Biochemist: The target is a DUF3572 family protein from Rhizobiaceae: MNDNDRIGAEISRVMNDARNDNAPVQVNDLVAALALRFQLDALIIEQMIIDEATIGGIALEFGNRHN

The starting nanobody, numbered sequentially along its chain, is: QVQLVESGGGLVQAGDSLRLSCAASGRTDSISAMAWFRQAPGKEREFVAAIMLISGGTYYADSVRGRFTISKDNAKNTVNLRMNSLKSEDTAIYYCAAIDPRSTGGLYEPSGVSYWGQGTQVTVSS

The predicted pose of the binder on its target:
């Protein structure tokens, strides 16, 4: 079982849903969900999300950051 | 605010190579990708190549794949386009582009670009 294929497919599905809803993807929420589910480094998953969104023209929301 | 400055354009003959450079300055931590687009006379601006600044992934238009190479120099915030085996149909103004992931645009469309450079002319004579 190739987890990279499964996580890539899930990111693509989320991007398609965001495109259809004309809504940005909430990056911190998606990273947290995928890191737990696939047991991958959160930074690697964030990179995958940013790449997919940049390619597909999906706006990203990084949420509030504590200063 | 991101500023992009292109260099390296010029007049060359078919079959020659040329290297374009784009230096980025300002809030460069706000962009996820840099790209090259080009516009030939009477045509729409079209995607040429892109590089993802964090992952290093590269993407090419079919018309340039295998001939052009995009690369980045993180120490200098510079992206380069090496153009080999140039053809007359490569004649165009080449634009450096930067993409902010918070926008709704994409990598392949001019509407997805957040910041443009001024452009540099590449002319390939037969």
């Amino acid at each position: 079982m190739n987890d990279n294929d499964r996580i890539g497919a899930e990111i693509s599905r989320v991007m398609n849903d965001a495109r259809n809803d004309n809504a940005p993807v909430q990056v911190n929420d998606l990273v947290a969900a995928l890191a737990l589910r696939f047991q991958l480094d959160a930074l690697i998953i964030e990179q995958m999300i940013i790449d997919e969104a940049t390619i597909g023209g999906i706006a990203l929301e990084f949420g509030n950051r504590h200063n | 605010q991101v500023q992009l400055v292109e260099s390296g354009g010029g007049l060359v003959q078919a079959g020659d190579s040329l290297r374009l450079s784009c230096a980025a300055s300002g809030r460069t931590d706000s962009i996820s990708a840099m790209a090259w687009f080009r516009q030939a006379p009477g045509k729409e601006r079209e995607f040429v190549a892109a590089i993802m600044l964090i992952s290093g992934g590269t993407y090419y238009a079919d018309s340039v794949r295998g001939r052009f190479t995009i690369s980045k120099d993180n120490a200098k915030n510079t992206v380069n386009l090496r153009m080999n085996s140039l053809k007359s149909e490569d004649t165009a103004i080449y634009y450096c582009a930067a993409i902010d992931p918070r926008s709704t645009g994409g990598l392949y469309e001019p509407s997805g670009v957040s910041y443009w450079g001024q452009g540099t002319q590449v002319t390939v004579s037969s």

Structural biologist: The structures are predictions, and every binding outcome is computed from them rather than measured.

Biochemist: The first candidate carries I54Y and L107M. In CDR2, Ile54 packs against target Gln47; in CDR3, Leu107 lies on target Thr54 and Ile55, with a backbone hydrogen bond to Thr54. What happens?

Structural biologist: The pair is predicted to improve binding and becomes the baseline. Tyr54 reaches target Ile50 as well as Gln47, while Met107 keeps the backbone bond and the Ile55 contact. The larger ring may cover more helix, but either substitution could be responsible.

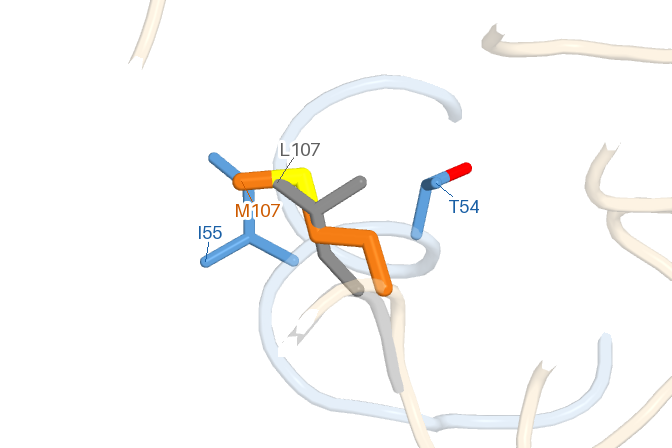
L107M beside target Thr54 and Ile55, with the old side chain gray, the new orange and the target blue. Here and below, any dashes link polar atoms that lie close in one sampled model; only those that persist from model to model count as bonds in the text.

Biochemist: What about M52K with Y59W, both in CDR2? Met52 rests on target Asp51, Thr54 and Ile55, and Tyr59 on that same isoleucine.

Structural biologist: They are predicted to impair binding severely, and no reliable pose emerges. Burying a charge or fitting a bulkier ring against a hydrophobic residue could each be costly.

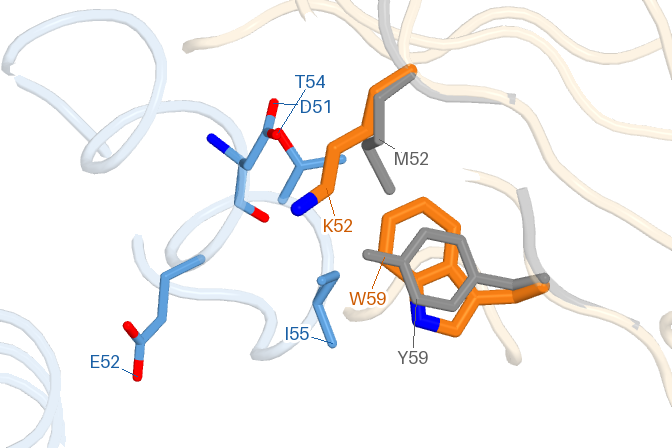
M52K and Y59W overlaid on the earlier pose, near target Asp51, Thr54 and Ile55.

Biochemist: And S55K with R102I? Ser55 in CDR2 hydrogen-bonds to target Asp51, and Arg102 in CDR3 leans on target Phe62.

Structural biologist: Predicted binding is greatly impaired, with no convincing placement. Lysine might complement aspartate's charge yet be too long here, and isoleucine may lack arginine's reach.

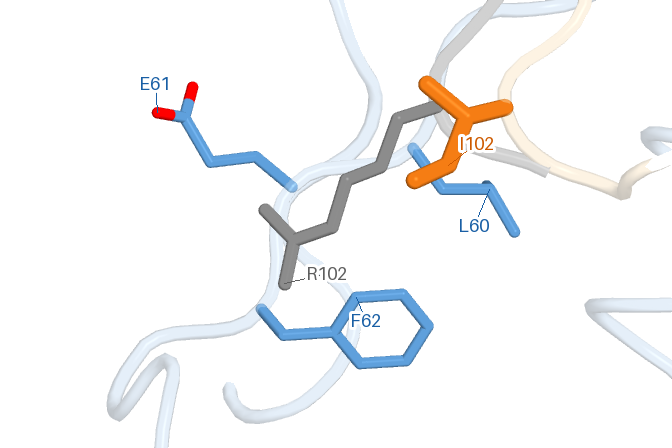
R102I near target Leu60, Glu61 and Phe62.

Biochemist: Next come P101D and G106H in CDR3. Pro101 pairs backbones with target Leu60 and packs on it and Phe62; Gly106 only grazes target residues Thr54 through Gly57.

Structural biologist: This candidate is predicted to impair binding sharply, and its pose is uncertain. Aspartate probably suits those nonpolar neighbours poorly, though histidine could also crowd the interface.

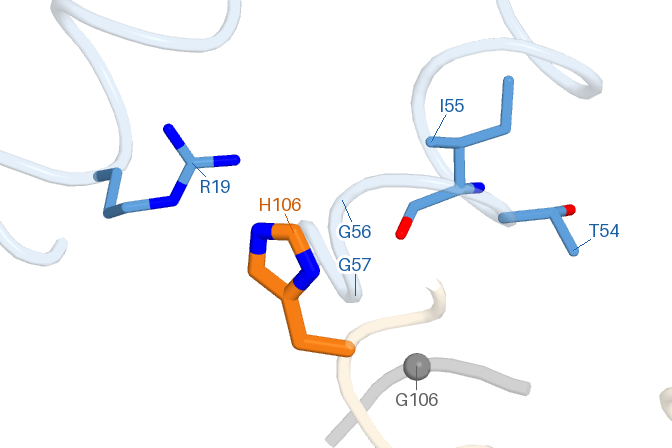
G106H with target Arg19 and Thr54 through Gly57.

Biochemist: How do G57N and S103T fare? The binder's Gly57, in CDR2, has no consistent contact, and Ser103 in CDR3 brushes target Ile58 and Ala59.

Structural biologist: They are predicted to improve binding, so both are kept. Asn57 hydrogen-bonds to target Asp51, Thr103 stays peripheral, and Met107 now packs on target Thr54 too. An amide donating to a carboxylate is a plausible source of the gain, although it isn't tested alone.

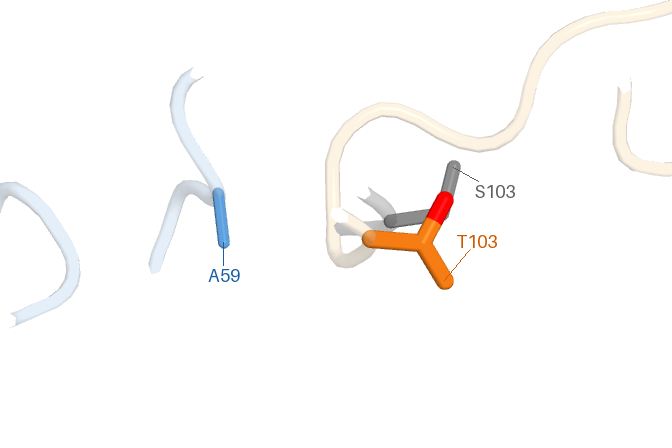
S103T beside target Ala59.

Biochemist: Consider I99K and G105H in CDR3. Ile99 sits against target Thr54, and Gly105 shares a backbone hydrogen bond with target Gly57.

Structural biologist: The models predict badly impaired binding and offer no trustworthy pose. Lysine puts a charge in place of a nonpolar contact, which may be the trouble, but histidine's share is unknown.

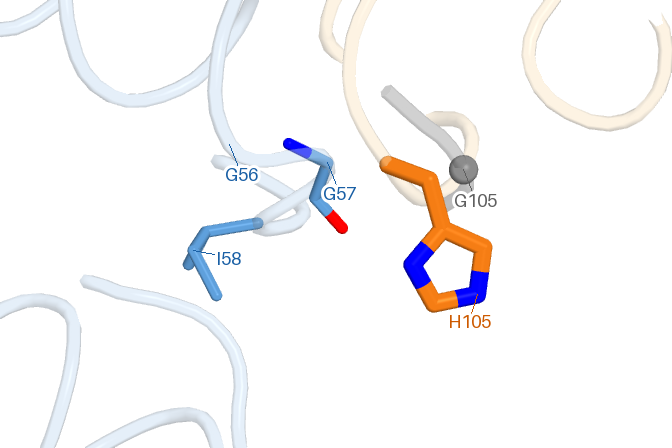
G105H overlaid on the earlier pose, near target Gly56, Gly57 and Ile58.

Biochemist: What does S55T do alone, at the serine that bonds to target Asp51?

Structural biologist: It is predicted to impair binding greatly. Thr55 retains the hydrogen bond and even packs against that aspartate, so the contacts don't explain the loss. Perhaps branching next to the backbone strains the CDR2 turn.

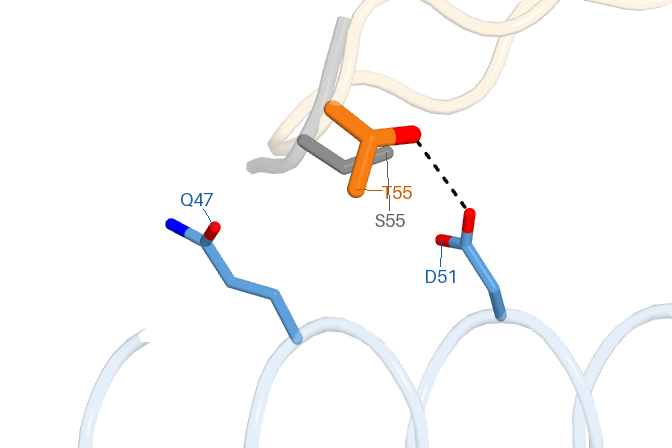
S55T with target Gln47 and Asp51.

Biochemist: And T104V with G105S? Thr104 in CDR3 skims target Gly57 and Ala59, next to Gly105's backbone bond with the target.

Structural biologist: Together they are predicted to impair binding severely, leaving no dependable pose. Losing threonine's hydroxyl or glycine's flexibility might reshape the loop.

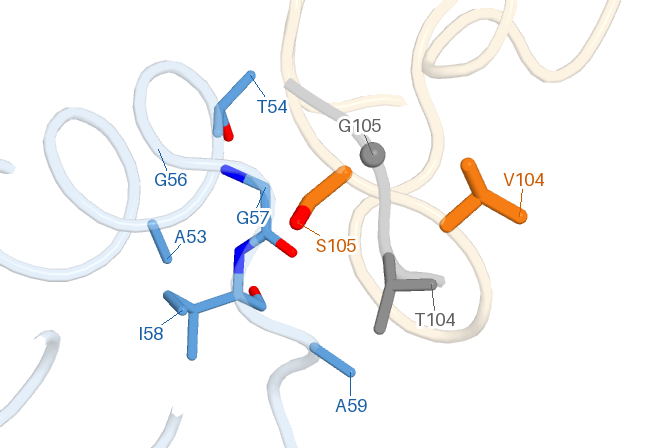
T104V and G105S overlaid on the earlier pose, near target Thr54, Gly57 and Ala59.

Biochemist: What about I99T, replacing the isoleucine that rests on target Thr54?

Structural biologist: Predicted binding is heavily impaired, and the nanobody can't be placed with confidence. Threonine is similarly branched but smaller and polar. Taken with the lysine candidate, this suggests the position needs hydrophobic bulk.

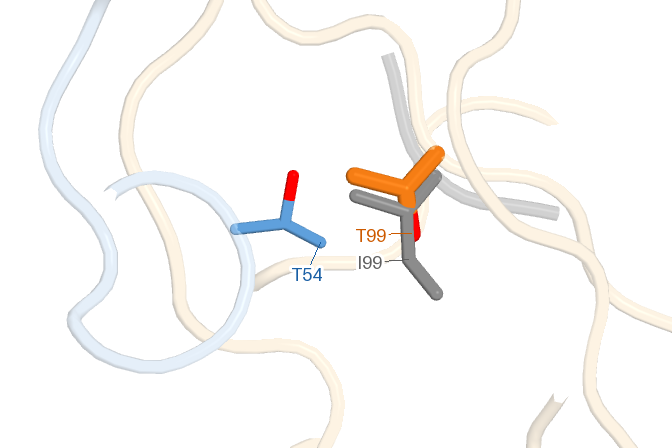
I99T beside target Thr54.

Biochemist: Next is S32P with S55R. Ser32 in CDR1 hydrogen-bonds to target Thr54, as Ser55 does to target Asp51.

Structural biologist: The combination is predicted to impair binding drastically, without a credible pose. Proline cannot donate a hydrogen bond, and arginine may be oversized. The threonine result suggests that replacing Ser55 could be enough.

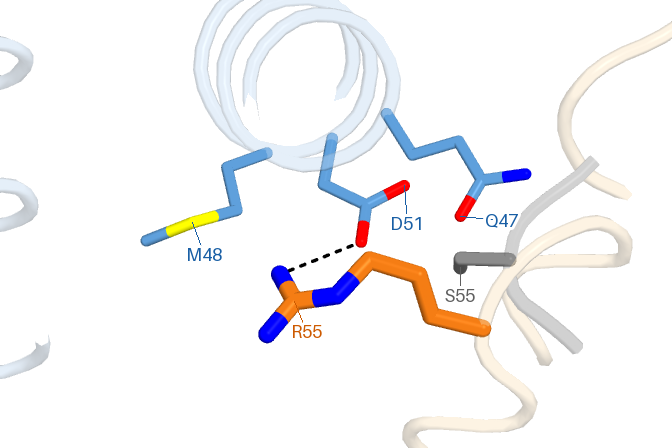
S55R near target Gln47, Met48 and Asp51.

Biochemist: How about G106S and S111A in CDR3? Gly106 lightly touches target Thr54 through Gly57, and Ser111 has no lasting contact.

Structural biologist: These are predicted to improve binding and join the baseline. Ser106 hydrogen-bonds to the backbone of target Ile55, while Ala111 makes no steady contact. A small hydroxyl plausibly suits the end of a helix, where backbone carbonyls lack partners.

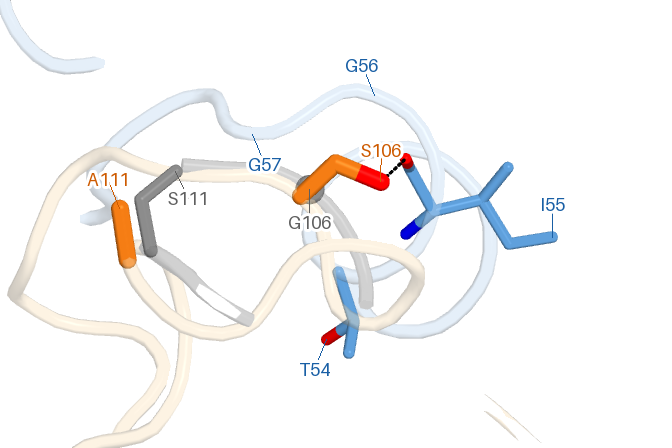
G106S and S111A, with target Thr54 through Gly57.

Biochemist: And L53Q? Leu53 is in CDR2 but doesn't consistently touch the target.

Structural biologist: Glutamine is predicted to improve binding and is carried forward. It makes no steady contact either, so any effect is presumably indirect, perhaps through the loop's shape.

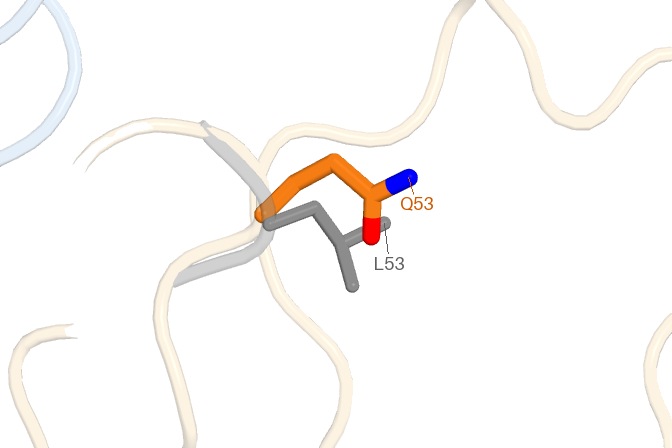
L53Q, with no target residue close enough to draw.

Biochemist: What if P101S accompanies G105H? Pro101 packs on target Leu60 and Phe62 and bonds to Leu60's backbone; Gly105 bonds to target Gly57's.

Structural biologist: Predicted binding is essentially unchanged, and the baseline stays. Ser101 holds on to target Leu60 but not Phe62, His105 loses the backbone bond, and Ile99 and Arg102 lose their packing. New backbone bonds, from Tyr54 to target Gln47 and Thr103 to target Ala59, may compensate. So His105 can be accommodated, at least alongside Ser101.

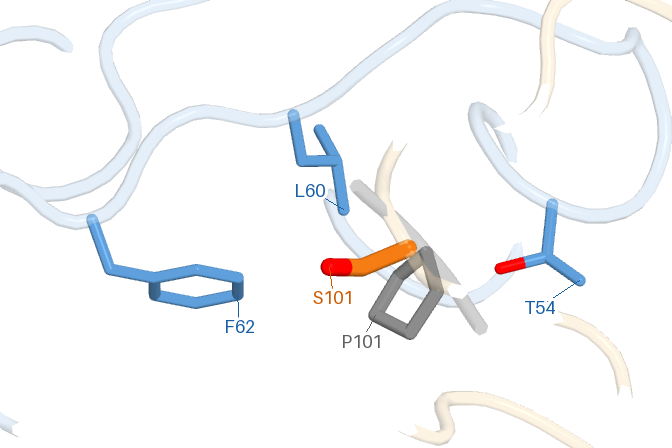
P101S with target Thr54, Leu60 and Phe62.

Biochemist: What about reverting with S106G, at the serine bonded to target Ile55's backbone?

Structural biologist: The reversal is predicted to impair binding. Glycine loses the bond and merely brushes that stretch of the target. This isolates Ser106 as a contributor, probably through its hydroxyl.

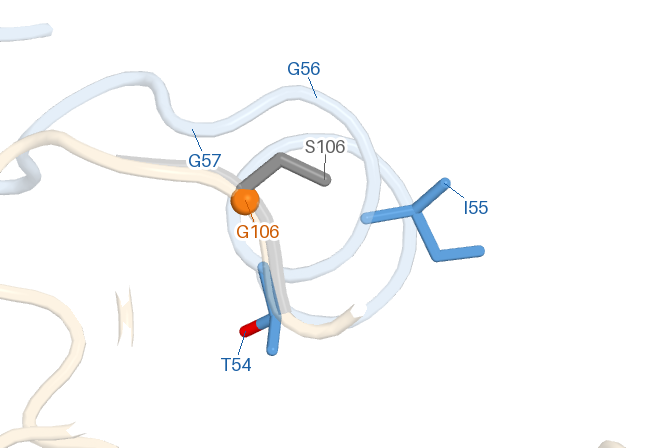
S106G beside target Thr54 through Gly57.

Biochemist: And G105L with S106Q, where the current residues bond to the backbones of target Gly57 and Ile55, respectively?

Structural biologist: Here the prediction is severely impaired binding, with no reliable pose. Two larger neighbouring side chains may keep the loop from approaching the target's backbone.

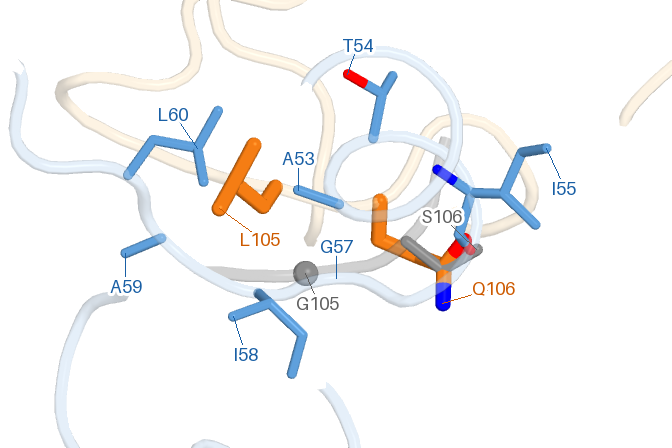
G105L and S106Q overlaid on the earlier pose, near target Thr54, Ile55 and Gly57.

Biochemist: What does P101I do, replacing the proline that bonds to target Leu60 and packs on it and Phe62?

Structural biologist: It is predicted to impair binding greatly. Ile101 packs on both and adds target Ile50, but the backbone bonds at binder positions 101 and 105 disappear, as does Arg102's packing. Since serine keeps the bond at 101, isoleucine's bulk probably displaces the loop.

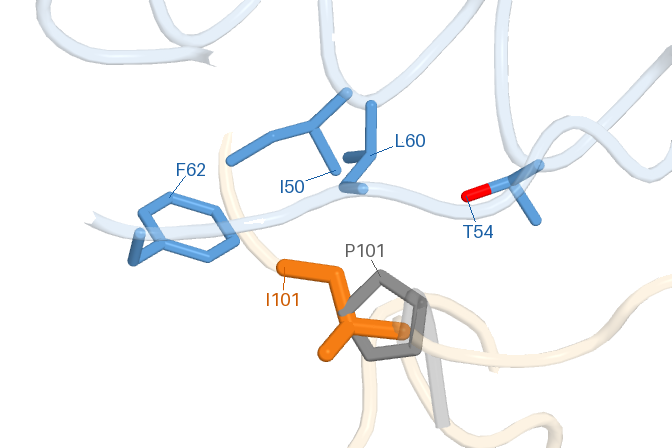
P101I among target Ile50, Thr54, Leu60 and Phe62.

Biochemist: Take S106G with Y108R in CDR3. Ser106 bonds to target Ile55's backbone, and Tyr108 packs against that residue.

Structural biologist: Predicted binding is impaired far more than with S106G alone. Gly106 makes only glancing contact, Arg108 none that persists, and the hydrogen bonds from Asn57, Pro101 and Gly105 vanish. Tyrosine's ring likely covers the target's isoleucine in a way charged arginine cannot.

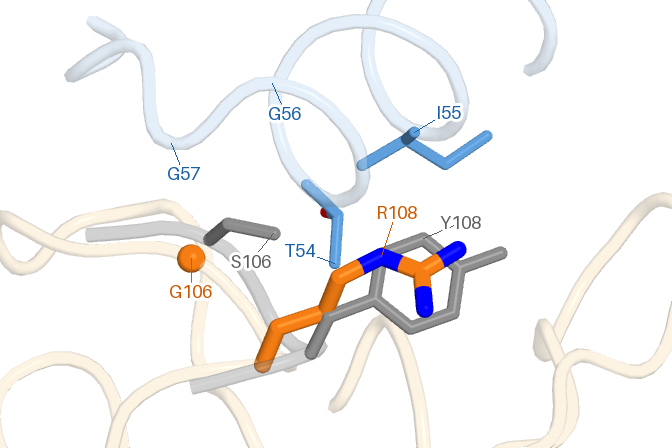
S106G and Y108R near target Thr54 through Gly57.

Biochemist: And M107I? Met107 packs on target Thr54 and Ile55 and pairs backbones with Thr54.

Structural biologist: Isoleucine is predicted to impair binding sharply. It touches both residues but loses the backbone bond, and Asn57's bond and Ile99's packing go too. Leucine and methionine both make that backbone bond, so branching at the beta carbon may be the obstacle.

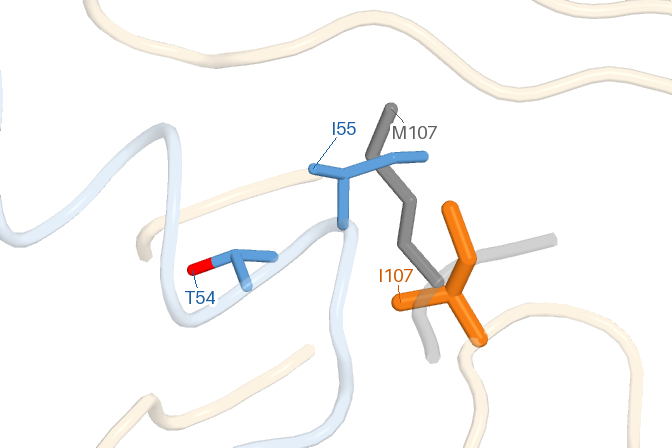
M107I against target Thr54 and Ile55.

Biochemist: Which design comes out best overall?

Structural biologist: The baseline carrying L53Q, I54Y, G57N, S103T, G106S, L107M and S111A. It is predicted to bind far better than the start, with moderate confidence in the interface.

Its sequence is: QVQLVESGGGLVQAGDSLRLSCAASGRTDSISAMAWFRQAPGKEREFVAAIMQYSGNTYYADSVRGRFTISKDNAKNTVNLRMNSLKSEDTAIYYCAAIDPRTTGSMYEPAGVSYWGQGTQVTVSS

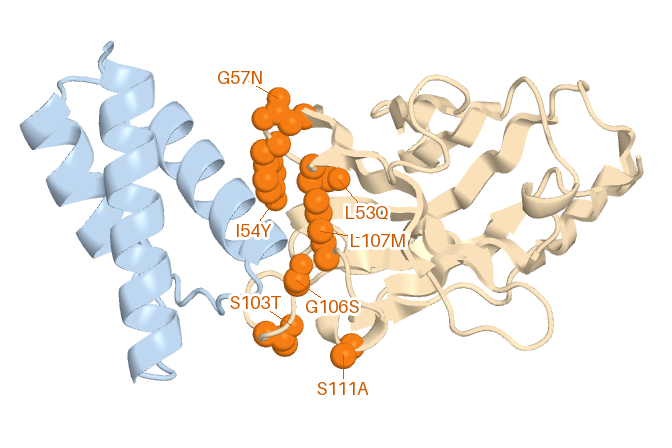
The final complex, with the target pale blue, the binder pale orange and substituted side chains as orange spheres.

Biochemist: So what does this target want from a binder?

Structural biologist: The predictions favor a snug, largely nonpolar cover over target Thr54 and Ile55, supplied by the binder's Met52, Tyr59, Ile99, Met107 and Tyr108. Short, neutral hydrogen-bond donors surround it: Ser32 for target Thr54, Ser55 and Asn57 for target Asp51, and Ser106 for target Ile55's backbone. Tyr54 rests on target Gln47, and polar Gln53 is preferred to leucine just outside the interface.

They also favor a CDR3 that can pair backbones with the target: Pro101 with Leu60, Gly105 with Gly57 and Met107 with Thr54, while Pro101 and Arg102 cover target Phe62.

They disfavor beta-branched side chains at binder positions 55, 101 and 107, and a polar one at 99. Every candidate introducing a charge also fares poorly, although each carries a second substitution. Extra packing is no guarantee of a predicted gain, especially when it costs backbone hydrogen bonds.